The target is a type II toxin-antitoxin system mRNA interferase toxin of the RelE/StbE family, from Candidatus Collierbacteria; the sequence shown may be one domain of it.

Target sequence: MKITLSSKAERQYKSLGKAVQIITTKRIRDLGNGERIQEKKLSGYKDIFRTRVGDYRLVYKKTSTEVFIVLIGHRREIYRLLKDLF

Starting template, an antibody Fv with each chain numbered sequentially: VH: EVQLQQSGAELVKAGASVKLSCPASGLTYNDYEMHWVKQRPEQGLEWIGRIYMQLLVTKFDPKFQGKATITADTSSNTAYLQLSSLTSEDTAVYYCARADDKPMEYWGQGTTLTVSS VL: DIQMTQSSSSFSVSLGDRVTITCKATEDISKDVAWYQQKPGSAPRLLISGATTLRTGVPSRFSGSGSGKDYTLSITSLQTEDVATYYCQQSNKFPYTFGGGTKLEIK

The two are predicted to dock like this:
């Protein structure tokens, strides 16, 4: 599957500590490989999901052909980030 | 660079609806917001709302909820602003503006809407 | 909603002047401020984003400053092409809001 990060997600990724970057990168690769992960659908939106990466949350659009990483945010901030976009 | 080519001037009767277009032809990505801004004659700028083109999600100023509808066609990279139940207060220039990251950096030339009785 | 107030609606200026335009928000907007220039018959042009970041192609005589609720656009050595209306705009919270504008006029 094609993997793309939004500009927001790229900046958020760069601001993560090294250990979190490694875990996040692995989770993104798993999504791109079509691996089954524990995810929750974002209510009211088609094909948009969220999953946990430690204390962080990964929000993405997933179709049969692509994964688009929308947001990466700390659990304390993710609600605000979602509200600013959605 | 891709330019925003807004639809032409409109003269429309009060009570009718109008749909303004803002094509961003030539863009190869949708990770940006398209904003709509109203400017009445000799007045300031007023933010109407925006659509995030990648996900087609919208935000509006509450005072335009019910008046304005923002949609898009991702295949043509075109955003639309529909205004309903037109009154003389809707007579204005309407700008679309592209924001790749928060600020509205690229602006269309504006569409003049005149609402007649 | 966050309101943006520009203290003056117009300034009478001379070429070469230093001009300062202020903008006050009703609450802290964390430097989520842009400044736009608009000439008659034209769309606004983005000059400054993030309160202080000069956009590509904008002359260095333009600068932005401020924090919290109070923000400033400065023009050193005013040129003929700088005669325009200037707007501040916040992007901290929806709905986004503009200041009322400040028109520069040549004496």
């Amino acid at each position: 599957m094609k993997i793309t990060l939004s500009s927001k997600a790229e900046r958020q990724y760069k601001s993560l500590g090294k250990a979190v970057q490694i875990i996040t990168t692995k989770r993104i690769r798993d999504l791109g490989n079509g691996e089954r992960i524990q995810e929750k659908k974002l209510s009211g939106y088609k094909d948009i999901f969220r999953t946990r990466v430690g204390d962080y949350r990964l929000v993405y659009k997933k179709t049969s052909t692509e994964v688009f990483i929308v947001l990466i945010g700390h659990r304390r901030e993710i609600y605000r980030l979602l509200k600013d976009l959605f | 660079e891709v330019q925003l080519q807004q639809s032409g001037a409109e003269l429309v009767k009060a009570g009718a609806s109008v749909k303004l277009s803002c094509p961003a032809s030539g863009l190869t990505y949708n990770d940006y917001e398209m904003h709509w801004v109203k400017q009445r004659p000799e007045q300031g700028l007023e933010w109407i709302g925006r659509i995030y083109m990648q996900l087609l999600v919208t935000k509006f100023d509450p005072k335009f909820q019910g008046k304005a509808t923002i949609t898009a066609d991702t295949s043509s990279n075109t955003a639309y602003l529909q205004l309903s139940s037109l009154t003389s207060e809707d007579t204005a220039v309407y700008y679309c503006a592209r924001a790749d990251d928060k600020p509205m950096e690229y602006w269309g030339q504006g569409t003049t809407l005149t609402v007649s009785s | 909603d966050i309101q943006m107030t520009q203290s003056s609606s117009s300034f009478s200026v001379s070429l070469g002047d230093r001009v300062t335009i202020t903008c006050k928000a009703t609450e802290d907007i964390s430097k989520d401020v842009a400044w736009y220039q608009q000439k008659p018959g034209s769309a606004p042009r983005l000059l400054i984003s993030g309160a202080t970041t000069l956009r590509t192609g904008v002359p260095s005589r333009f600068s932005g400053s401020g924090s919290g609720k109070d923000y400033t656009l400065s023009i050193t050595s005013l040129q003929t092409e700088d005669v325009a209306t200037y707007y501040c705009q916040q992007s901290n919270k929806f709905p986004y809001t503009f200041g009322g504008g400040t028109k520069l006029e040549i004496k």

Nothing here was measured in a lab: the structures are computed, and each effect is called from how a structure prediction model rates the interface.

Design 1 makes two VH replacements, tyrosine 52 to phenylalanine in CDR-H2 and aspartate 101 to lysine in CDR-H3. How does it compare with the template?

Result: It is predicted to weaken binding greatly, so the template stays. In the template, VH Tyr52 lies against target Leu85 and VH Asp101 forms a salt bridge with target Arg11. Neither new side chain is placed reliably. A likely factor is that lysine sets a positive charge opposite positive Arg11, though the pair was not separated.

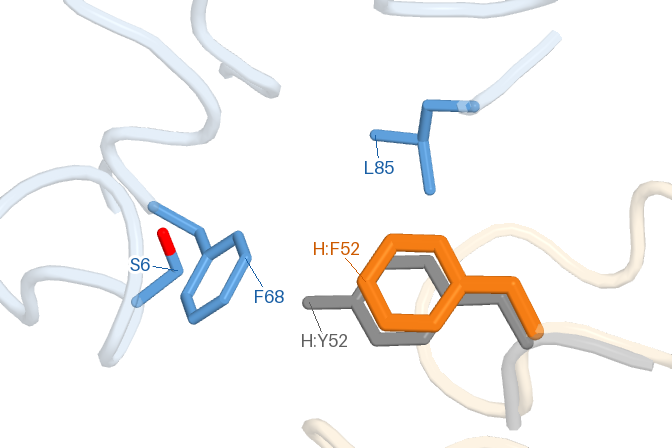
VH tyrosine 52 to phenylalanine, laid onto the earlier design's pose, with the old side chain gray, the new one orange and target Ser6, Phe68 and Leu85 blue. These views use one predicted model apiece and draw its polar contacts as dashes; the discussion ignores those that don't recur across predictions.

Design 2 combines tyrosine 52 to tryptophan in CDR-H2 of VH with phenylalanine 94 to lysine in CDR-L3 of VL. Does the larger aromatic ring help, and does the new charge?

Result: Together they are predicted to impair binding severely, and the template is kept. VH Tyr52 touches target Leu85, while VL Phe94 sits on target Asp84; both contacts become uncertain in the variant. Lysine's charge is opposite to that of Asp84, so charge alone does not account for the loss. Tryptophan's extra bulk may be a problem, but that is only an inference.

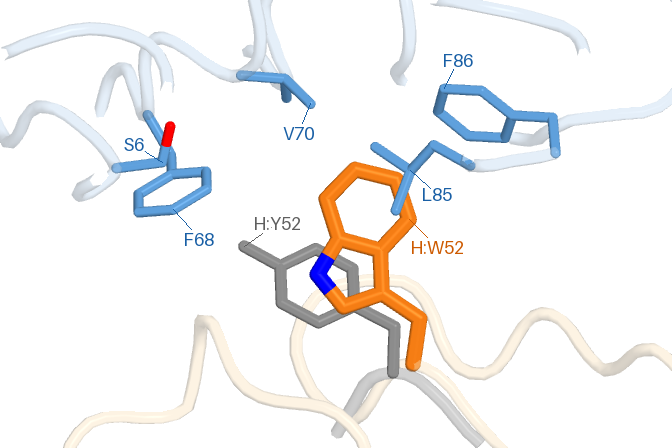
VH tyrosine 52 to tryptophan, laid onto the earlier design's pose, near target Ser6, Phe68, Val70, Leu85 and Phe86.

Design 3 carries aspartate 31 to glutamine in CDR-H1 and leucine 55 to phenylalanine in CDR-H2, both in VH. Would you expect a gain?

Result: Binding is predicted to weaken by a wide margin, and the template does not change. VH Asp31 hydrogen-bonds to target Ser7, to both its backbone and its side chain, and also rests on Ser6. VH Leu55 fills a site formed by target Lys61, Val70 and Phe86. The model cannot settle either replacement. Glutamine is longer and uncharged, and phenylalanine is bulkier than leucine, so either may fit poorly.

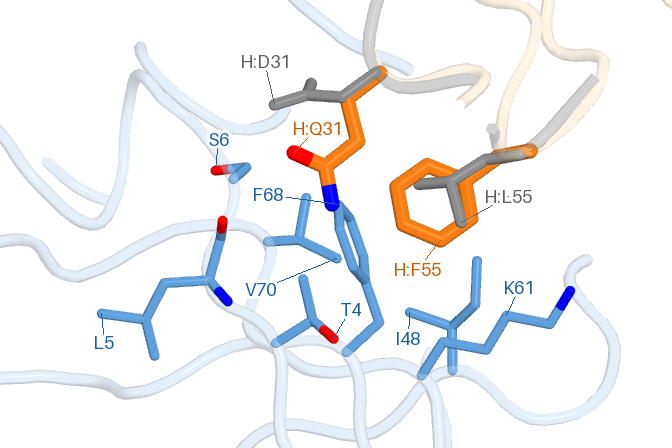
VH leucine 55 to phenylalanine and aspartate 31 to glutamine, laid onto the earlier design's pose, with target Thr4, Leu5, Ser6, Ile48, Lys61, Phe68 and Val70.

Design 4 changes VH again: valine 57 to tryptophan in CDR-H2, and aspartate 101 to tyrosine in CDR-H3. What do two added aromatic rings do?

Result: They are predicted to weaken binding strongly, leaving the template in place. VH Val57 is a small side chain against target Tyr45 and Phe86, and VH Asp101 has its salt bridge with target Arg11. No trustworthy position emerges for either ring. Tryptophan is far larger than valine, and tyrosine lacks the charge for a salt bridge; which matters more is unknown.

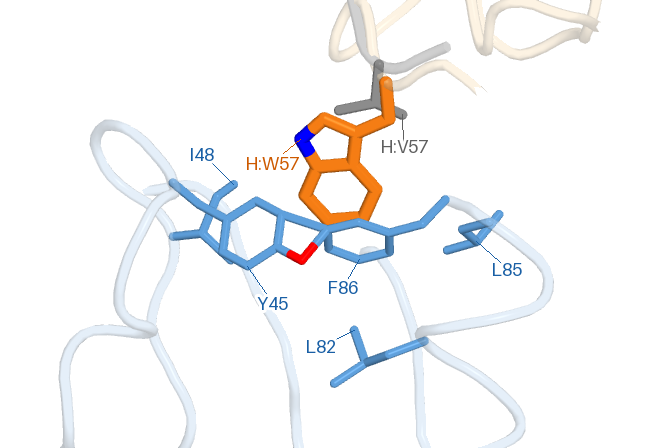
VH valine 57 to tryptophan beside target Tyr45, Ile48, Leu82, Leu85 and Phe86.

Design 5 pairs aspartate 31 to glutamine in CDR-H1 with glutamine 54 to leucine in CDR-H2, both in VH. Does a greasier residue 54 pay off here?

Result: Not in this pairing, which is predicted to impair binding badly; the template is retained. VH Asp31 holds target Ser6 and Ser7, and VH Gln54 lies on target Phe68, but the variant's contacts cannot be read with confidence. Leucine should be chemically compatible with Phe68, so losing aspartate's charge is a plausible contributor, not a proven one.

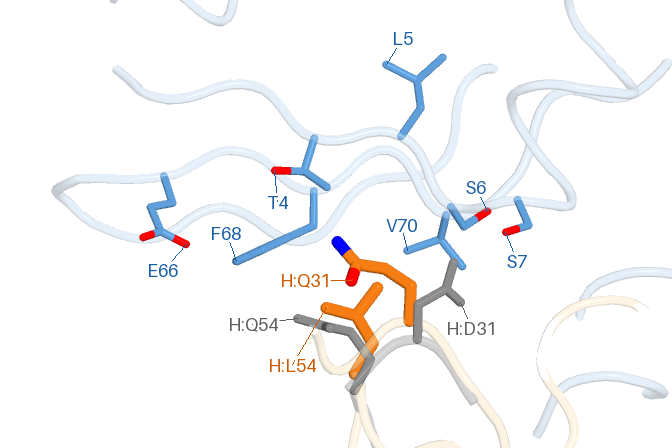
VH aspartate 31 to glutamine and glutamine 54 to leucine, with target Thr4, Leu5, Ser6, Ser7, Glu66, Phe68 and Val70.

Design 6 replaces two acidic VH residues: glutamate 33 to phenylalanine in CDR-H1 and aspartate 101 to glutamine in CDR-H3. Can the interface afford this?

Result: It is predicted to strengthen binding, and it becomes the template. VH Glu33 had a salt bridge with target Lys8; Phe33 instead rests on target Leu85. VH Asp101 had a salt bridge with target Arg11, and Gln101 still touches that arginine. A nonpolar ring meeting nonpolar Leu85 may compensate for the lost charge pairs, but the two replacements were not tested apart.

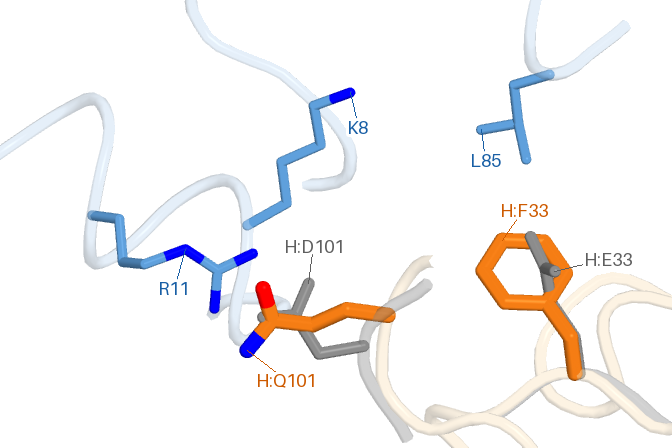
VH aspartate 101 to glutamine and glutamate 33 to phenylalanine, with target Lys8, Arg11 and Leu85.

Design 7 introduces arginine 50 to asparagine and glutamine 54 to isoleucine, both in CDR-H2 of VH. Which contacts survive?

Result: The design is predicted to weaken binding greatly, so the template remains. VH Arg50 hydrogen-bonds to the backbone of target Asp84, whereas Asn50 finds no lasting partner on the target. Residue 54 stays against target Phe68 as isoleucine. The missing hydrogen bond is the visible difference, and asparagine's shorter side chain probably explains it.

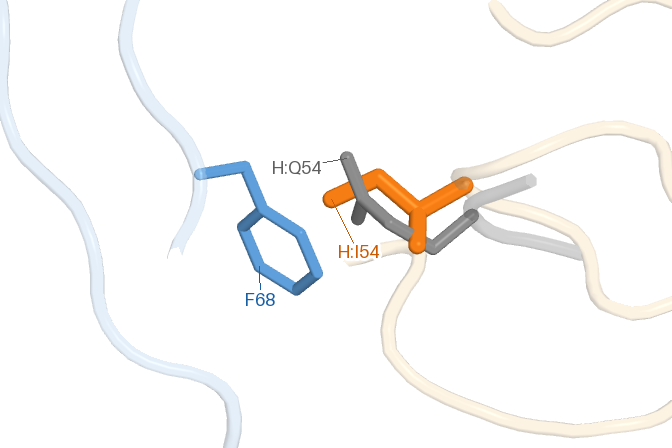
VH glutamine 54 to isoleucine beside target Phe68.

Design 8 takes aspartate 31 to asparagine in CDR-H1 and valine 57 to tryptophan in CDR-H2, again in VH. Is a closer match to aspartate tolerated?

Result: This pair is predicted to impair binding heavily, and the template is unchanged. VH Asp31 engages target Ser6 and Ser7, and VH Val57 meets target Tyr45 and Phe86; the replacements have no dependable placement. Asparagine is close to aspartate in size but has no charge, while tryptophan is much larger than valine. Either could be responsible.

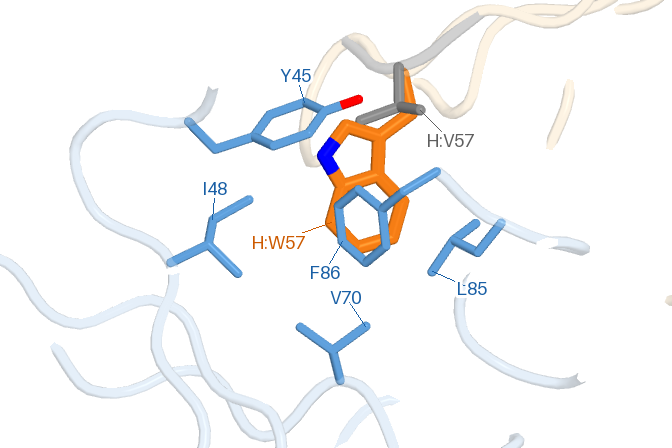
VH valine 57 to tryptophan, laid onto the earlier design's pose, near target Tyr45, Ile48, Val70, Leu85 and Phe86.

Design 9 tries phenylalanine 33 to alanine in CDR-H1 with glutamine 54 to valine in CDR-H2, both in VH. What follows?

Result: A large predicted loss of binding follows, and the template stands. VH Phe33 covers target Leu85, and VH Gln54 covers target Phe68. The prediction is too unsure to show what replaces them. Alanine has far less nonpolar surface to offer Leu85, which may be part of the reason.

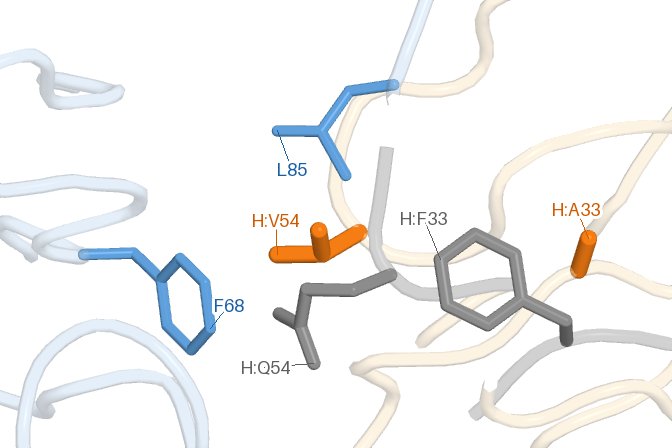
VH glutamine 54 to valine and phenylalanine 33 to alanine, with target Phe68 and Leu85.

Design 10 joins glutamine 54 to valine in CDR-H2 of VH with phenylalanine 94 to histidine in CDR-L3 of VL. Better or worse than the template?

Result: Better: it is predicted to improve binding and becomes the template. The contacts themselves persist, with VH residue 54 on target Phe68 and VL residue 94 on target Asp84. Valine is nonpolar, like Phe68, and that may help, but the contact list cannot say which replacement brings the gain.

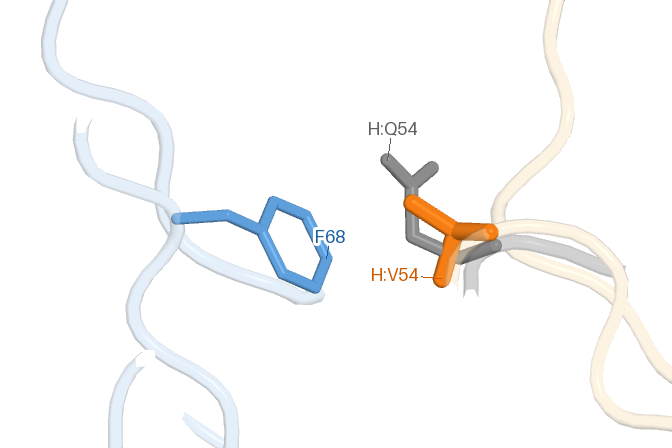
VH glutamine 54 to valine beside target Phe68.

Design 11 makes tyrosine 52 to glutamate in CDR-H2 and glutamine 101 to asparagine in CDR-H3, both in VH. How well are they accepted?

Result: Poorly, with binding predicted to weaken by a large amount; the template is kept. VH Tyr52 rests on target Leu85 and VH Gln101 on target Arg11, and neither contact can be followed into the variant. Glutamate brings a charge to nonpolar Leu85, a probable mismatch, although asparagine's share is unknown.

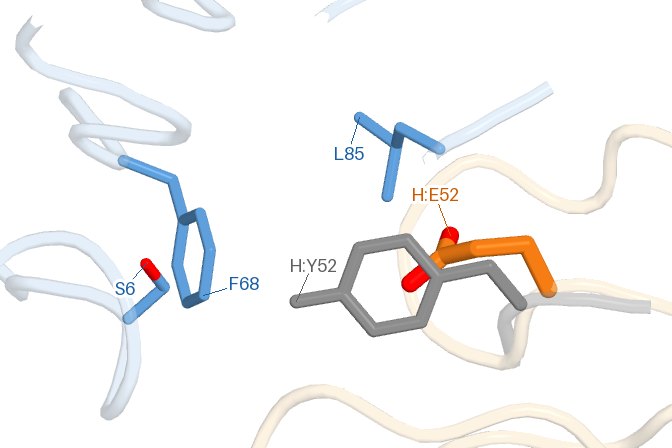
VH tyrosine 52 to glutamate near target Ser6, Phe68 and Leu85.

Design 12 sets phenylalanine 33 to leucine in CDR-H1 and leucine 55 to lysine in CDR-H2 of VH. Does the interface hold?

Result: It is predicted to impair binding severely, so the template does not move. VH Phe33 sits on target Leu85, and VH Leu55 among target Lys61, Val70 and Phe86; the new side chains are not resolved. Lysine puts a positive charge near Lys61 and nonpolar neighbours, a likely source of trouble.

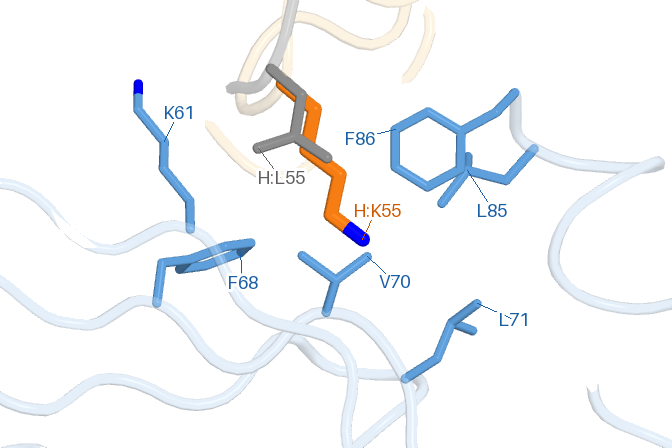
VH leucine 55 to lysine, laid onto the earlier design's pose, with target Lys61, Phe68, Val70, Leu71, Leu85 and Phe86.

Design 13 has phenylalanine 33 to tyrosine in CDR-H1 and glutamine 101 to aspartate in CDR-H3 of VH. Does restoring the acid at 101 help?

Result: In this company it does not: binding is predicted to weaken greatly, and the template stays. VH Phe33 contacts target Leu85 and VH Gln101 contacts target Arg11, while their replacements are left without a reliable pose. Aspartate's charge suits Arg11, so the contacts leave this loss unexplained.

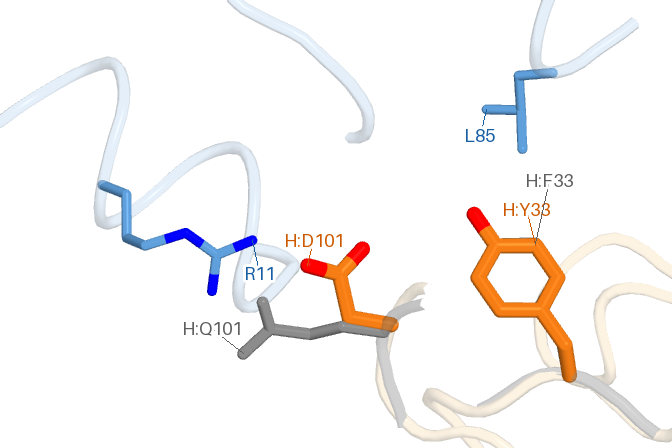
VH phenylalanine 33 to tyrosine and glutamine 101 to aspartate, laid onto the earlier design's pose, with target Arg11 and Leu85.

Design 14 swaps tyrosine 52 to isoleucine and valine 57 to leucine, both in CDR-H2 of VH. Are other nonpolar side chains good enough?

Result: This combination is predicted to impair binding strongly, and the template is retained. VH Tyr52 meets target Leu85; VH Val57 meets target Tyr45 and Phe86. Neither replacement is positioned convincingly. Isoleucine lacks tyrosine's aromatic ring, which may matter, but leucine 57 could also contribute.

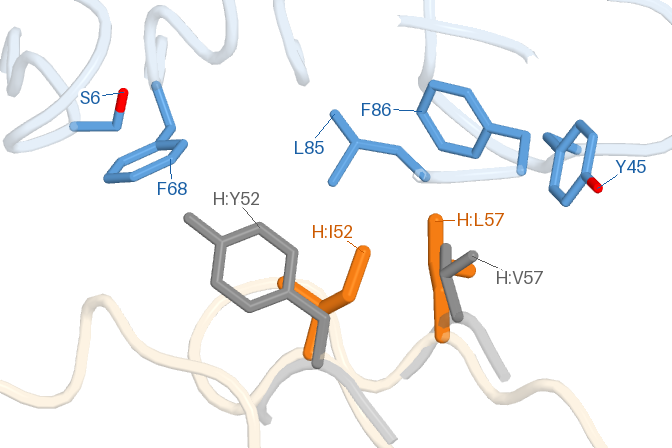
VH valine 57 to leucine and tyrosine 52 to isoleucine, with target Ser6, Tyr45, Phe68, Leu85 and Phe86.

Design 15 applies aspartate 31 to alanine in CDR-H1 and leucine 55 to lysine in CDR-H2 of VH. What is the effect?

Result: Binding is predicted to weaken by a wide margin, so the template persists. VH Asp31 hydrogen-bonds to target Ser7 and touches Ser6, and VH Leu55 lies on target Lys61, Val70 and Phe86. The variant's pose is too uncertain to compare. Alanine cannot make aspartate's side-chain hydrogen bonds, and lysine is charged, so both are suspects.

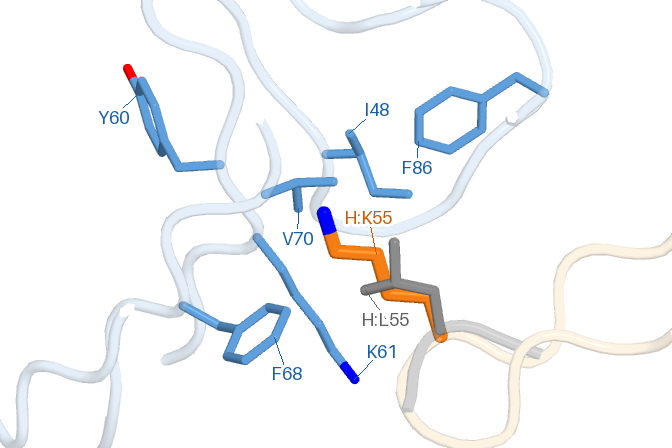
VH leucine 55 to lysine, laid onto the earlier design's pose, with target Ile48, Tyr60, Lys61, Phe68, Val70 and Phe86.

Design 16 turns to VL alone: serine 30 to lysine in CDR-L1 and arginine 55 to glutamine in CDR-L2. Can these positions matter?

Result: Apparently so, since the pair is predicted to strengthen binding and becomes the template. Yet neither position has a steady contact with the target before or after replacement. The contacts therefore do not explain the gain, nor assign it to one residue.

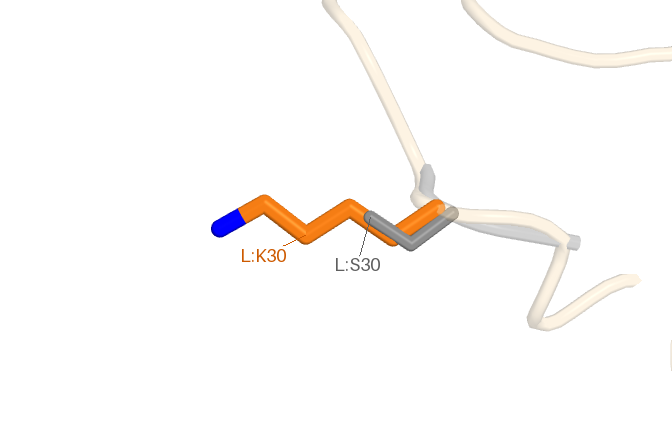
VL serine 30 to lysine, with no target residue close enough to be drawn.

Design 17 returns valine 54 to glutamine in CDR-H2 of VH and changes threonine 52 to serine in CDR-L2 of VL. Is the template improved?

Result: No, binding is predicted to weaken, and the template stands. VH residue 54 remains on target Phe68 either way, and VL residue 52 has no steady target contact in either form. Polar glutamine may suit Phe68 less well than valine, but the serine was not tested separately.

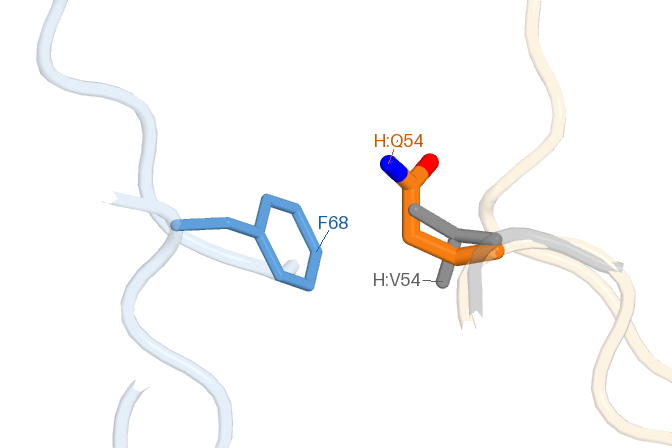
VH valine 54 to glutamine beside target Phe68.

The best design overall is the one from design 16, predicted to bind far better than the start: VH: EVQLQQSGAELVKAGASVKLSCPASGLTYNDYFMHWVKQRPEQGLEWIGRIYMVLLVTKFDPKFQGKATITADTSSNTAYLQLSSLTSEDTAVYYCARADQKPMEYWGQGTTLTVSS VL: DIQMTQSSSSFSVSLGDRVTITCKATEDIKKDVAWYQQKPGSAPRLLISGATTLQTGVPSRFSGSGSGKDYTLSITSLQTEDVATYYCQQSNKHPYTFGGGTKLEIK

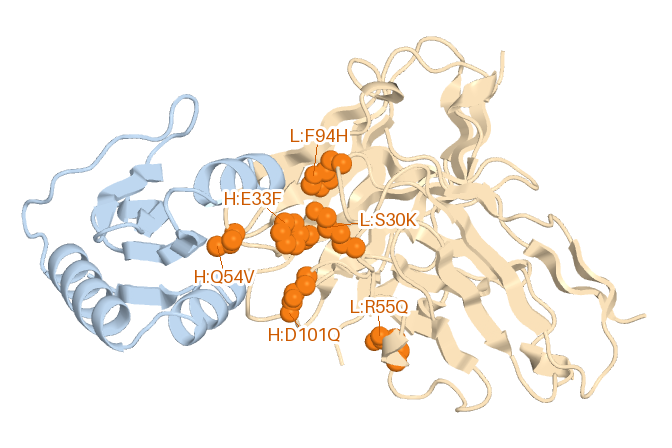
The whole final complex, with the target pale blue, the binder pale orange and the side chains that differ from the start shown as orange spheres.

What does this target want from a binder? The predictions favor a VH-led interface. At VH 31, keep aspartate, which hydrogen-bonds to target Ser7; glutamine, asparagine and alanine all came with large losses, though always beside another replacement. At VH 50, keep arginine for its hydrogen bonds to the backbone of target Asp84 and Leu85. VH Lys59, never varied, makes similar bonds to Lys83 and Phe86.

Around these, nonpolar and aromatic side chains appear to suit the surface: phenylalanine at VH 33 and tyrosine at VH 52 on target Leu85, valine at VH 54 on Phe68, leucine at VH 55 among Lys61, Phe68, Val70 and Phe86, and valine at VH 57 on Tyr45 and Phe86. Avoid lysine at 55, glutamate at 52 and tryptophan at 57, keeping in mind that each was tested only in pairs.

At VH 101, glutamine, which hydrogen-bonds to target Arg11 in the final model, is the favored choice; every pair that put another residue there fared much worse. At VL 94, histidine on target Asp84 belongs to a favorable pair. VL Lys30 and Gln55 are also worth keeping, although their benefit has no visible contact behind it.